The target was a YwqK family antitoxin from a Sporosarcina toxin-antitoxin system.

Target sequence: MEIEILTKDYVLEKGVDFEEELWFSLPYGDIVIDAEKNGNPFTGLAYELHNNGNLAYYAYYKNGVNDGEMVEFYDNGNVESISNILKGASNGYQVSYFENGEKRLEGEYFIGIPIKYKKWDETGDLIEEKKNPDESDLKYMEKFN

Starting minibinder sequence: MEALYRKVFQILKGKFPGIPAMKLQKLAVDTVNEFAKQYDERVEAGEDVSEDELVEEVREEAIKDFKKKNPELFKR

Computed backbone of the complex, before any changes:
Amino acid sequence: MEIEILTKDYVLEKGVDFEEELWFSLPYGDIVIDAEKNGNPFTGLAYELHNNGNLAYYAYYKNGVNDGEMVEFYDNGNVESISNILKGASNGYQVSYFENGEKRLEGEYFIGIPIKYKKWDETGDLIEEKKNPDESDLKYMEKFN
Amino acid sequence: MEALYRKVFQILKGKFPGIPAMKLQKLAVDTVNEFAKQYDERVEAGEDVSEDELVEEVREEAIKDFKKKNPELFKR
Repeated sequence: MEIEILTKDYVLEKGVDFEEELWFSLPYGDIVIDAEKNGNPFTGLAYELHNNGNLAYYAYYKNGVNDGEMVEFYDNGNVESISNILKGASNGYQVSYFENGEKRLEGEYFIGIPIKYKKWDETGDLIEEKKNPDESDLKYMEKFN
Repeated sequence: MEALYRKVFQILKGKFPGIPAMKLQKLAVDTVNEFAKQYDERVEAGEDVSEDELVEEVREEAIKDFKKKNPELFKR
């Protein structure tokens, strides 16, 4: 699985700082709006920085809804997680790491639920695995066909 | 509701300055929504409601739930 991670320079050039420009809408908080653009639903790349200036995360939005790739980073600049989001829900490949760089969780999500995954502890030992969707997952997935 | 949302966000930012604004804003809007729901329920039930006291109660419960759901944010 190959995932391209954006550089800090690219993110700062193309994205907007969430804390400076973006807000969740009222009354429901269901979309993100751009205060610099007359409160229109935000489409684009958003980010924030850790206090030390390293990227904390970047995320894509479409019409105010988290949609696309989201990458989170530890304070030291190492990747904490890579997520694929579809209309606000995890969908597709997801991976997260411990601060030492070892995999913590790797899996596949379908519209918010993990249908396959592996979890490891900090020493690299596999501690939990779901190899295939179960019956309730399959019922859930059928609602979208 | 915008003024309360911004007030709650500023309180949360003061309490948790290292947590991304995106997460604190979401917590703030969820707090305001829950406050509005509980305020309406209590007024409909005939209760005298102190808005400031209810907002604080709802905010503290929301913080408690947020900490439970996001333990990694509080181990740094």

All structures and binding effects described here were computed, and only experiments could confirm them.

The first mutant carried M22K. In the binder's second helix, M22 lay against target F18, F24 and Y57 and hydrogen-bonded through its backbone to target E48. The mutant scored below the starting design, which remained the parent. Lysine kept the other contacts but left F24, the binder shifted, and binder E72 lost its salt bridge to target R104. Lysine probably gave up hydrophobic packing without finding a partner for its charge.

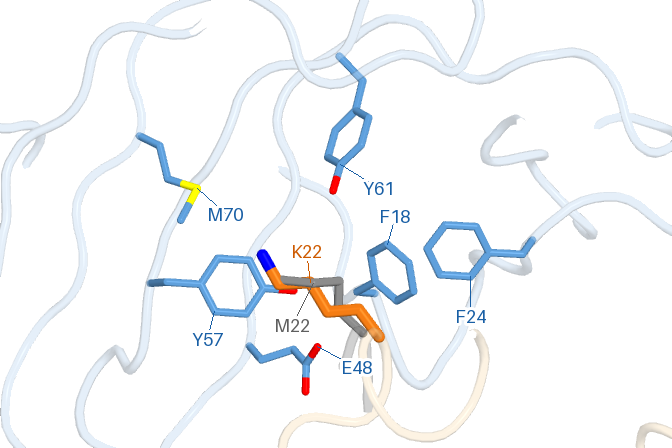
M22K is shown near target F18, F24, E48 and Y57, with the old side chain gray, the new one orange and target residues blue. Dashes in these pictures mark polar contacts in a single prediction; the description keeps to bonds found in a majority of the models.

M22Y put an aromatic ring in place of the same methionine, among target F18, F24 and Y57. This replacement was predicted to be neutral and was not kept. Tyrosine exchanged target F24 for M70, while binder K23 lost its salt bridge to target E72. The new packing may have roughly offset the losses.

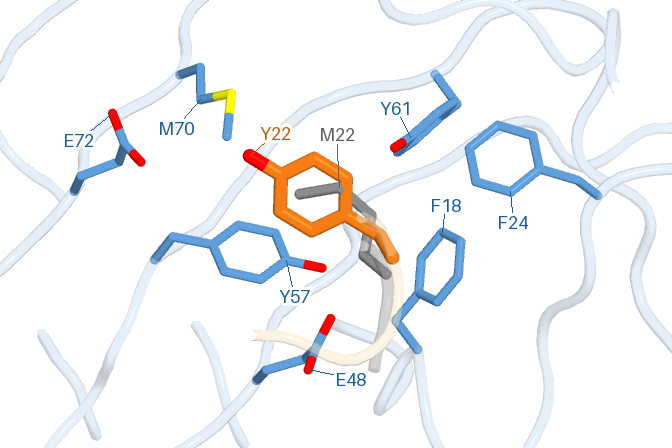
M22Y is shown with target F18, F24, Y57, M70 and E72.

M1D+V29I altered the binder's first residue, which grazed target L26, and a second-helix valine resting on target G29. The pair was superior by the score and became the parent. D1 had no lasting target contact, whereas I29 reached L26 and Y28 in the target loop. Binder Q25 lost its packing against target F24, and binder K26 its hydrogen bond to target G29. The larger isoleucine plausibly fitted the loop better, although neither replacement was tested alone.

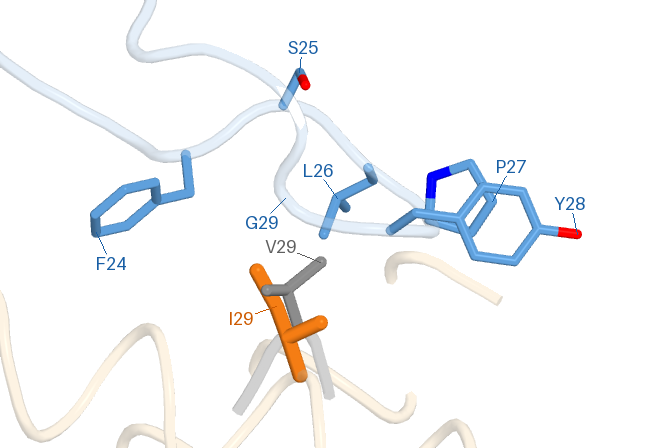
V29I is shown beside target residues F24 through G29.

In Y5L+N33Q, the binder gave up a first-helix tyrosine that touched target W23 and L26, and a second-helix asparagine bonded to the backbone of target P27. The combination was predicted to be deleterious. L5 touched only target L26, and Q33 skimmed the loop without the hydrogen bond. Binder E2 and I29 also lost their packing on that loop. Either the missing ring or the displaced amide could have loosened this edge of the modelled interface.

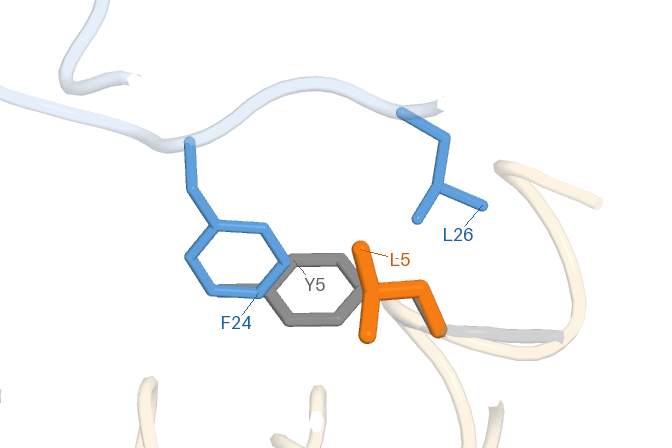
Y5L is shown with target F24 and L26, the old binder superimposed on the new pose.

M22R returned to the methionine that sat against target F18, F24 and Y57. This mutant scored above the parent and took its place. Arginine preserved those aromatic contacts and the backbone bond to target E48, and added a salt bridge to target E72. Its longer reach and flat guanidinium group probably let it both pack and pair its charge, which lysine had not managed. Positive charge alone did not appear sufficient.

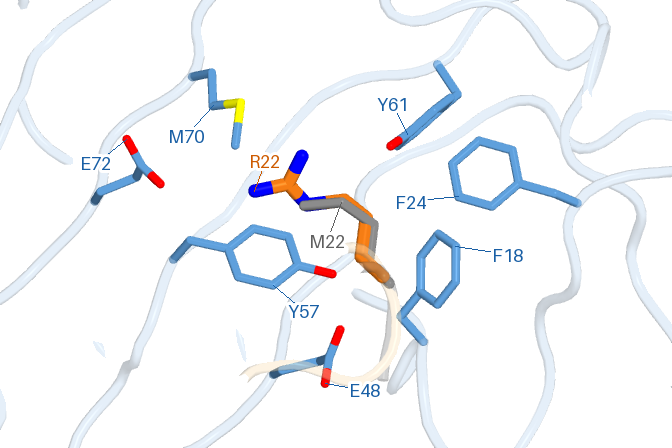
M22R is shown among target F18, F24, E48, Y57 and E72.

P20M+R22Q changed a binder loop proline that only brushed target E48 and Y57, along with the arginine spanning the target's aromatic cluster and E72. The result scored far below the parent. The mutant could not be placed reliably on the target, so there were no contacts to explain the drop or to divide it between the replacements.

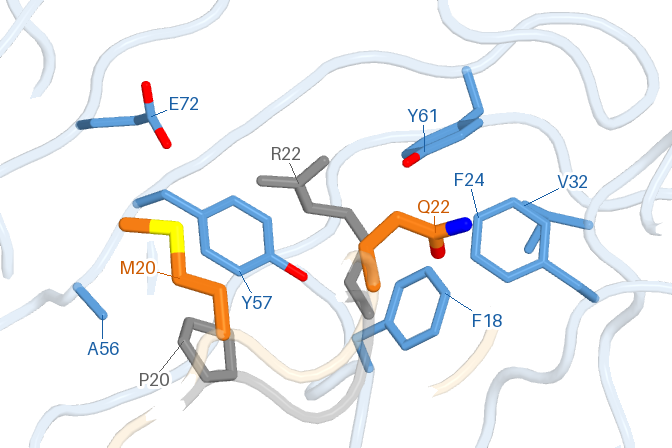
P20M+R22Q is overlaid on the parent's pose, with target F18, F24, A56, Y57 and E72.

R22Q by itself removed the arginine that touched target F18, F24 and Y57 and paired with target E72. By the score, it was inferior to the parent. Glutamine retained F18, F24 and the backbone bond to target E48, but lost Y57 and the salt bridge. A shorter, uncharged side chain apparently did only part of the arginine's job.

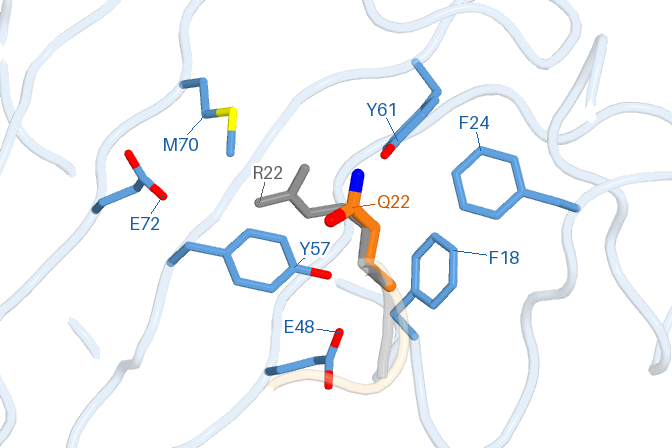
R22Q is shown with target F18, F24, Y57 and E72.

R22Q+E60K combined the same replacement with one in the binder's third helix, where E60 had no persistent contact with the target. This mutant also scored below the parent. Q22 again lacked target Y57 and E72, and K60 found no target partner. The loss of the arginine was the likely cause, and the charge reversal did not make up for it.

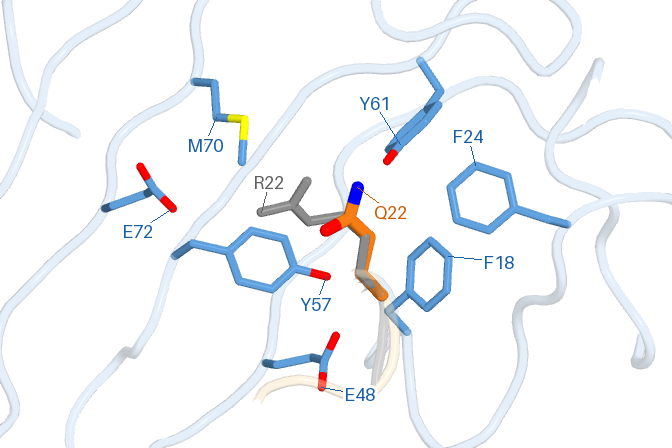
R22Q, from R22Q+E60K, is shown near target F18, F24, Y57 and E72.

K7R+R22Q again replaced the arginine at the aromatic cluster, this time with a change at binder K7, a first-helix residue outside the interface. The prediction was strongly deleterious. R7 did not engage the target. Q22 lacked the salt bridge but here kept target Y57, and binder I29 gained a contact with target G29. The missing bridge was common to all the glutamine mutants that could be placed, but the contacts did not explain why this one fell so far.

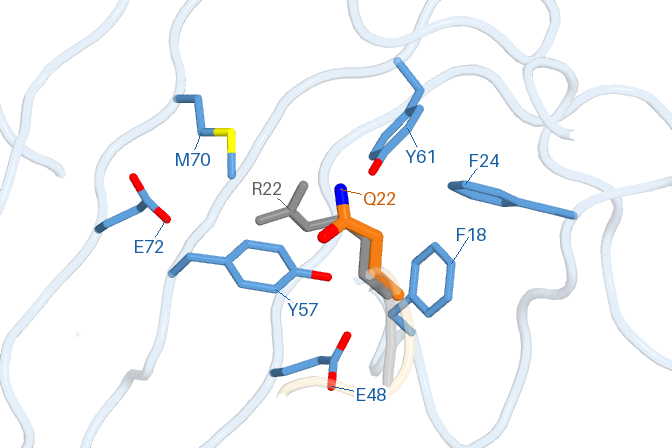
R22Q, from K7R+R22Q, is shown near target F18, F24, E48, Y57 and E72.

P20M+T31V replaced the loop proline at the fringe of target E48 and Y57, and a second-helix threonine with no regular target contact. Together they were predicted to be beneficial, and both were carried forward. M20 settled against E48, A56 and Y57 on the target's strands, binder K13 gained packing on target E19, and V31 stayed out of the interface. Methionine probably covered surface that proline could scarcely reach, though a contribution from V31 could not be excluded. Its earlier showing alongside R22Q suggested that its value depended on the accompanying replacement.

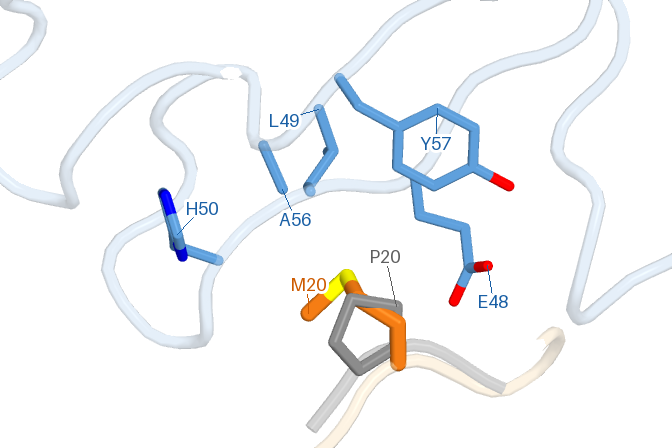
P20M is shown with target E48, L49, H50, A56 and Y57.

K26M+N33P changed two residues of the binder's second helix. K26 had leaned on target F24 and hydrogen-bonded to the backbone of target G29, while N33 had bonded to that of target P27. The mutant was far inferior by the score. M26 still touched F24, but both hydrogen bonds disappeared, and P33 no longer met the target. Binder Y5 came away from target F24, and binder I29 from target F24 and L26. Neither new side chain could donate a hydrogen bond, and proline may also have distorted the helix.

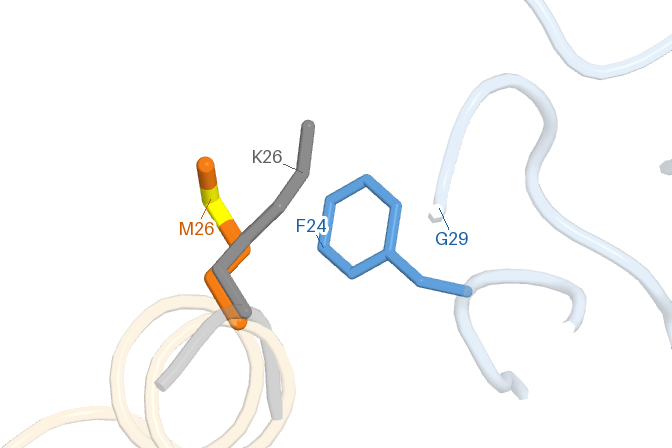
K26M is shown beside target F24 and G29.

Y5R+A21Q involved the binder tyrosine that by now covered target W23, F24 and L26 and bonded to the F24 backbone. It also involved A21, early in the second helix, which touched target E19 and made a backbone bond to target E48. This pair scored well below the parent. Both hydrogen bonds survived and Q21 added packing on E48, but R5 lost its packing on F24, as did binder K13 on E19. Arginine may have been a poor substitute for a ring on this hydrophobic patch, or glutamine may have crowded a small site.

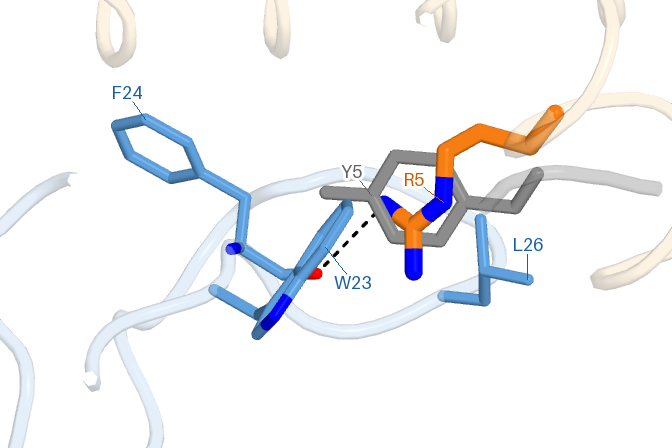
Y5R is shown with target W23, F24 and L26.

In M20N+Q25Y, the binder's methionine had rested on target E48, A56 and Y57. Its second-helix glutamine had touched target W23 and hydrogen-bonded to the backbone of target L22 and F24. The replacements were predicted to be highly deleterious, and no dependable model of the complex emerged. Tyrosine was unlikely to reproduce the amide's hydrogen bonds, and asparagine offered little hydrophobic surface, but these were inferences from chemistry alone.

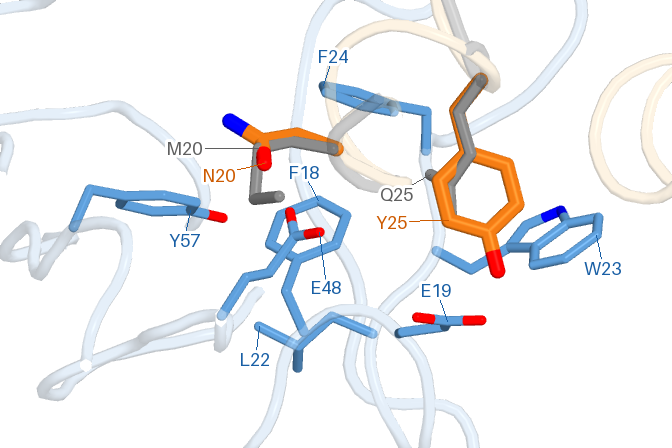
M20N+Q25Y is shown with target L22, W23, F24, E48 and Y57.

R22E+I29V reversed the charge of the arginine paired with target E72 and shortened the isoleucine then lying on target F24 and L26. The mutant scored below the parent. E22 kept target F18, F24 and the E48 bond, but lost Y57 and the salt bridge. V29 touched target L26 and G29 but not F24. A carboxylate near target E72 was probably unfavorable, although the smaller valine could have shared in the cost.

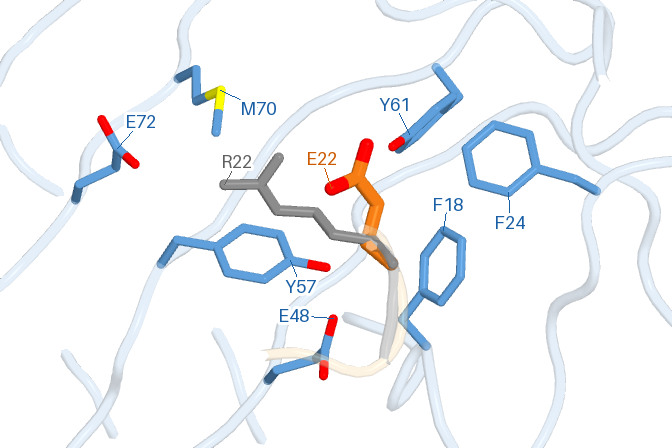
R22E is shown among target F18, F24, E48, Y57 and E72.

R76K exchanged the binder's C-terminal arginine, which had no sustained target contact in the parent. It scored about level with the parent and was not adopted. Lysine was equally unengaged, so swapping one positive side chain for another there probably mattered little.

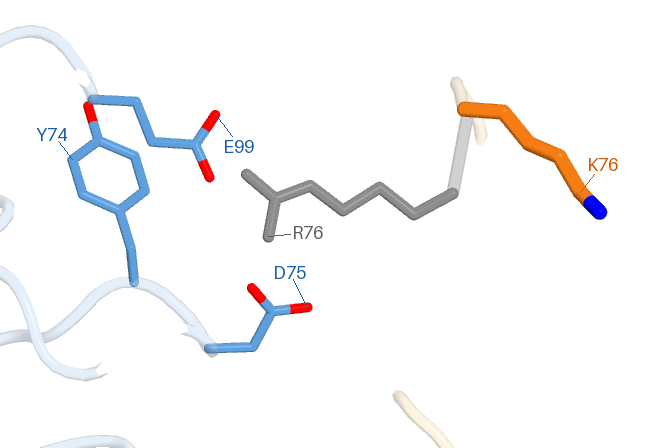
R76K is shown with target Y74, D75 and E99.

A21N+Q25V replaced the binder alanine next to target E19 and E48, and the glutamine bonded to the backbone of target L22 and F24. By the score, the mutant was greatly inferior. Its position on the target was too uncertain for contacts to be read. Valine's side chain could not make those hydrogen bonds, and both new residues were less suited to a helix. As with Q25Y, the loss of the glutamine was a plausible cause that had not been isolated.

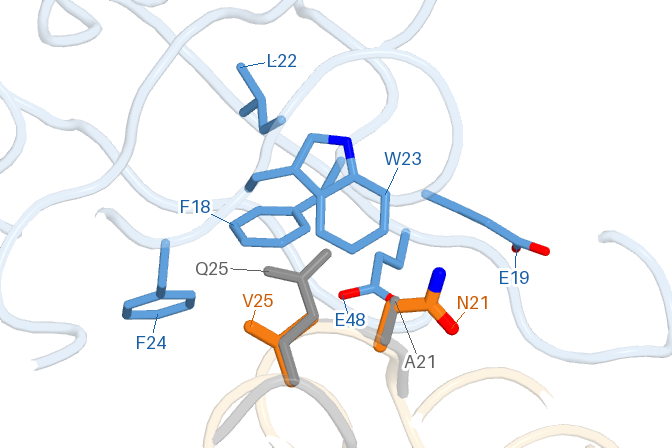
A21N+Q25V is shown with target E19, L22, W23, F24 and E48.

Y5K+A21G removed the binder's ring from target W23, F24 and L26, and its methyl group from beside target E19. This mutant scored far below the parent. K5 still bonded to the F24 backbone but no longer packed against that residue, much like R5 before it. G21 kept the backbone bond to target E48 and lost E19. The hydrogen bonds seemed insufficient without the surrounding packing, and glycine may also have destabilized the helix.

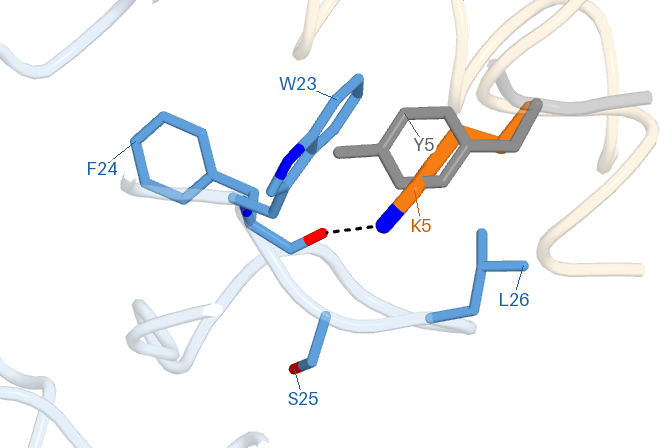
Y5K is shown beside target W23, F24, S25 and L26.

The best design overall was M1D+P20M+M22R+V29I+T31V, which scored far above the starting design and had a confidently predicted interface.

Final sequence: DEALYRKVFQILKGKFPGIMARKLQKLAIDVVNEFAKQYDERVEAGEDVSEDELVEEVREEAIKDFKKKNPELFKR

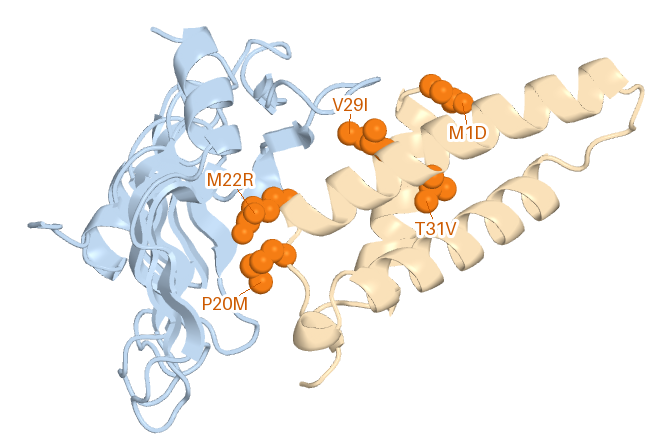
The whole final complex is shown with the target pale blue, the binder pale orange and the side chains that differ from the start as orange spheres.

The predictions favored a binder that covered the target's aromatic surface while pairing with its acidic side chains and exposed backbone. The clearest preference was for arginine at binder position 22, lying on target F18, F24 and Y57 and bridging to target E72. Methionine and tyrosine served less well, and lysine, glutamine and glutamate appeared only in mutants that scored below their parents.

The other preferences rested on paired replacements and were less certain. They pointed to methionine at binder position 20 over target A56 and Y57, isoleucine at 29 against target F24 and L26, tyrosine at 5 across target W23, F24 and L26, and alanine at 21 beside target E19. They also favored keeping the polar side chains of binder Q25, K26 and N33 for hydrogen bonds to the target backbone between L22 and G29. Binder R6 and F9 on target W23, and binder K13 at target E19, completed the interface but were never varied. The changes to avoid, on these predictions, were removing the ring at position 5, enlarging or shrinking the alanine at 21, giving up the salt bridge at 22 or the amide at 25, and placing proline at 33.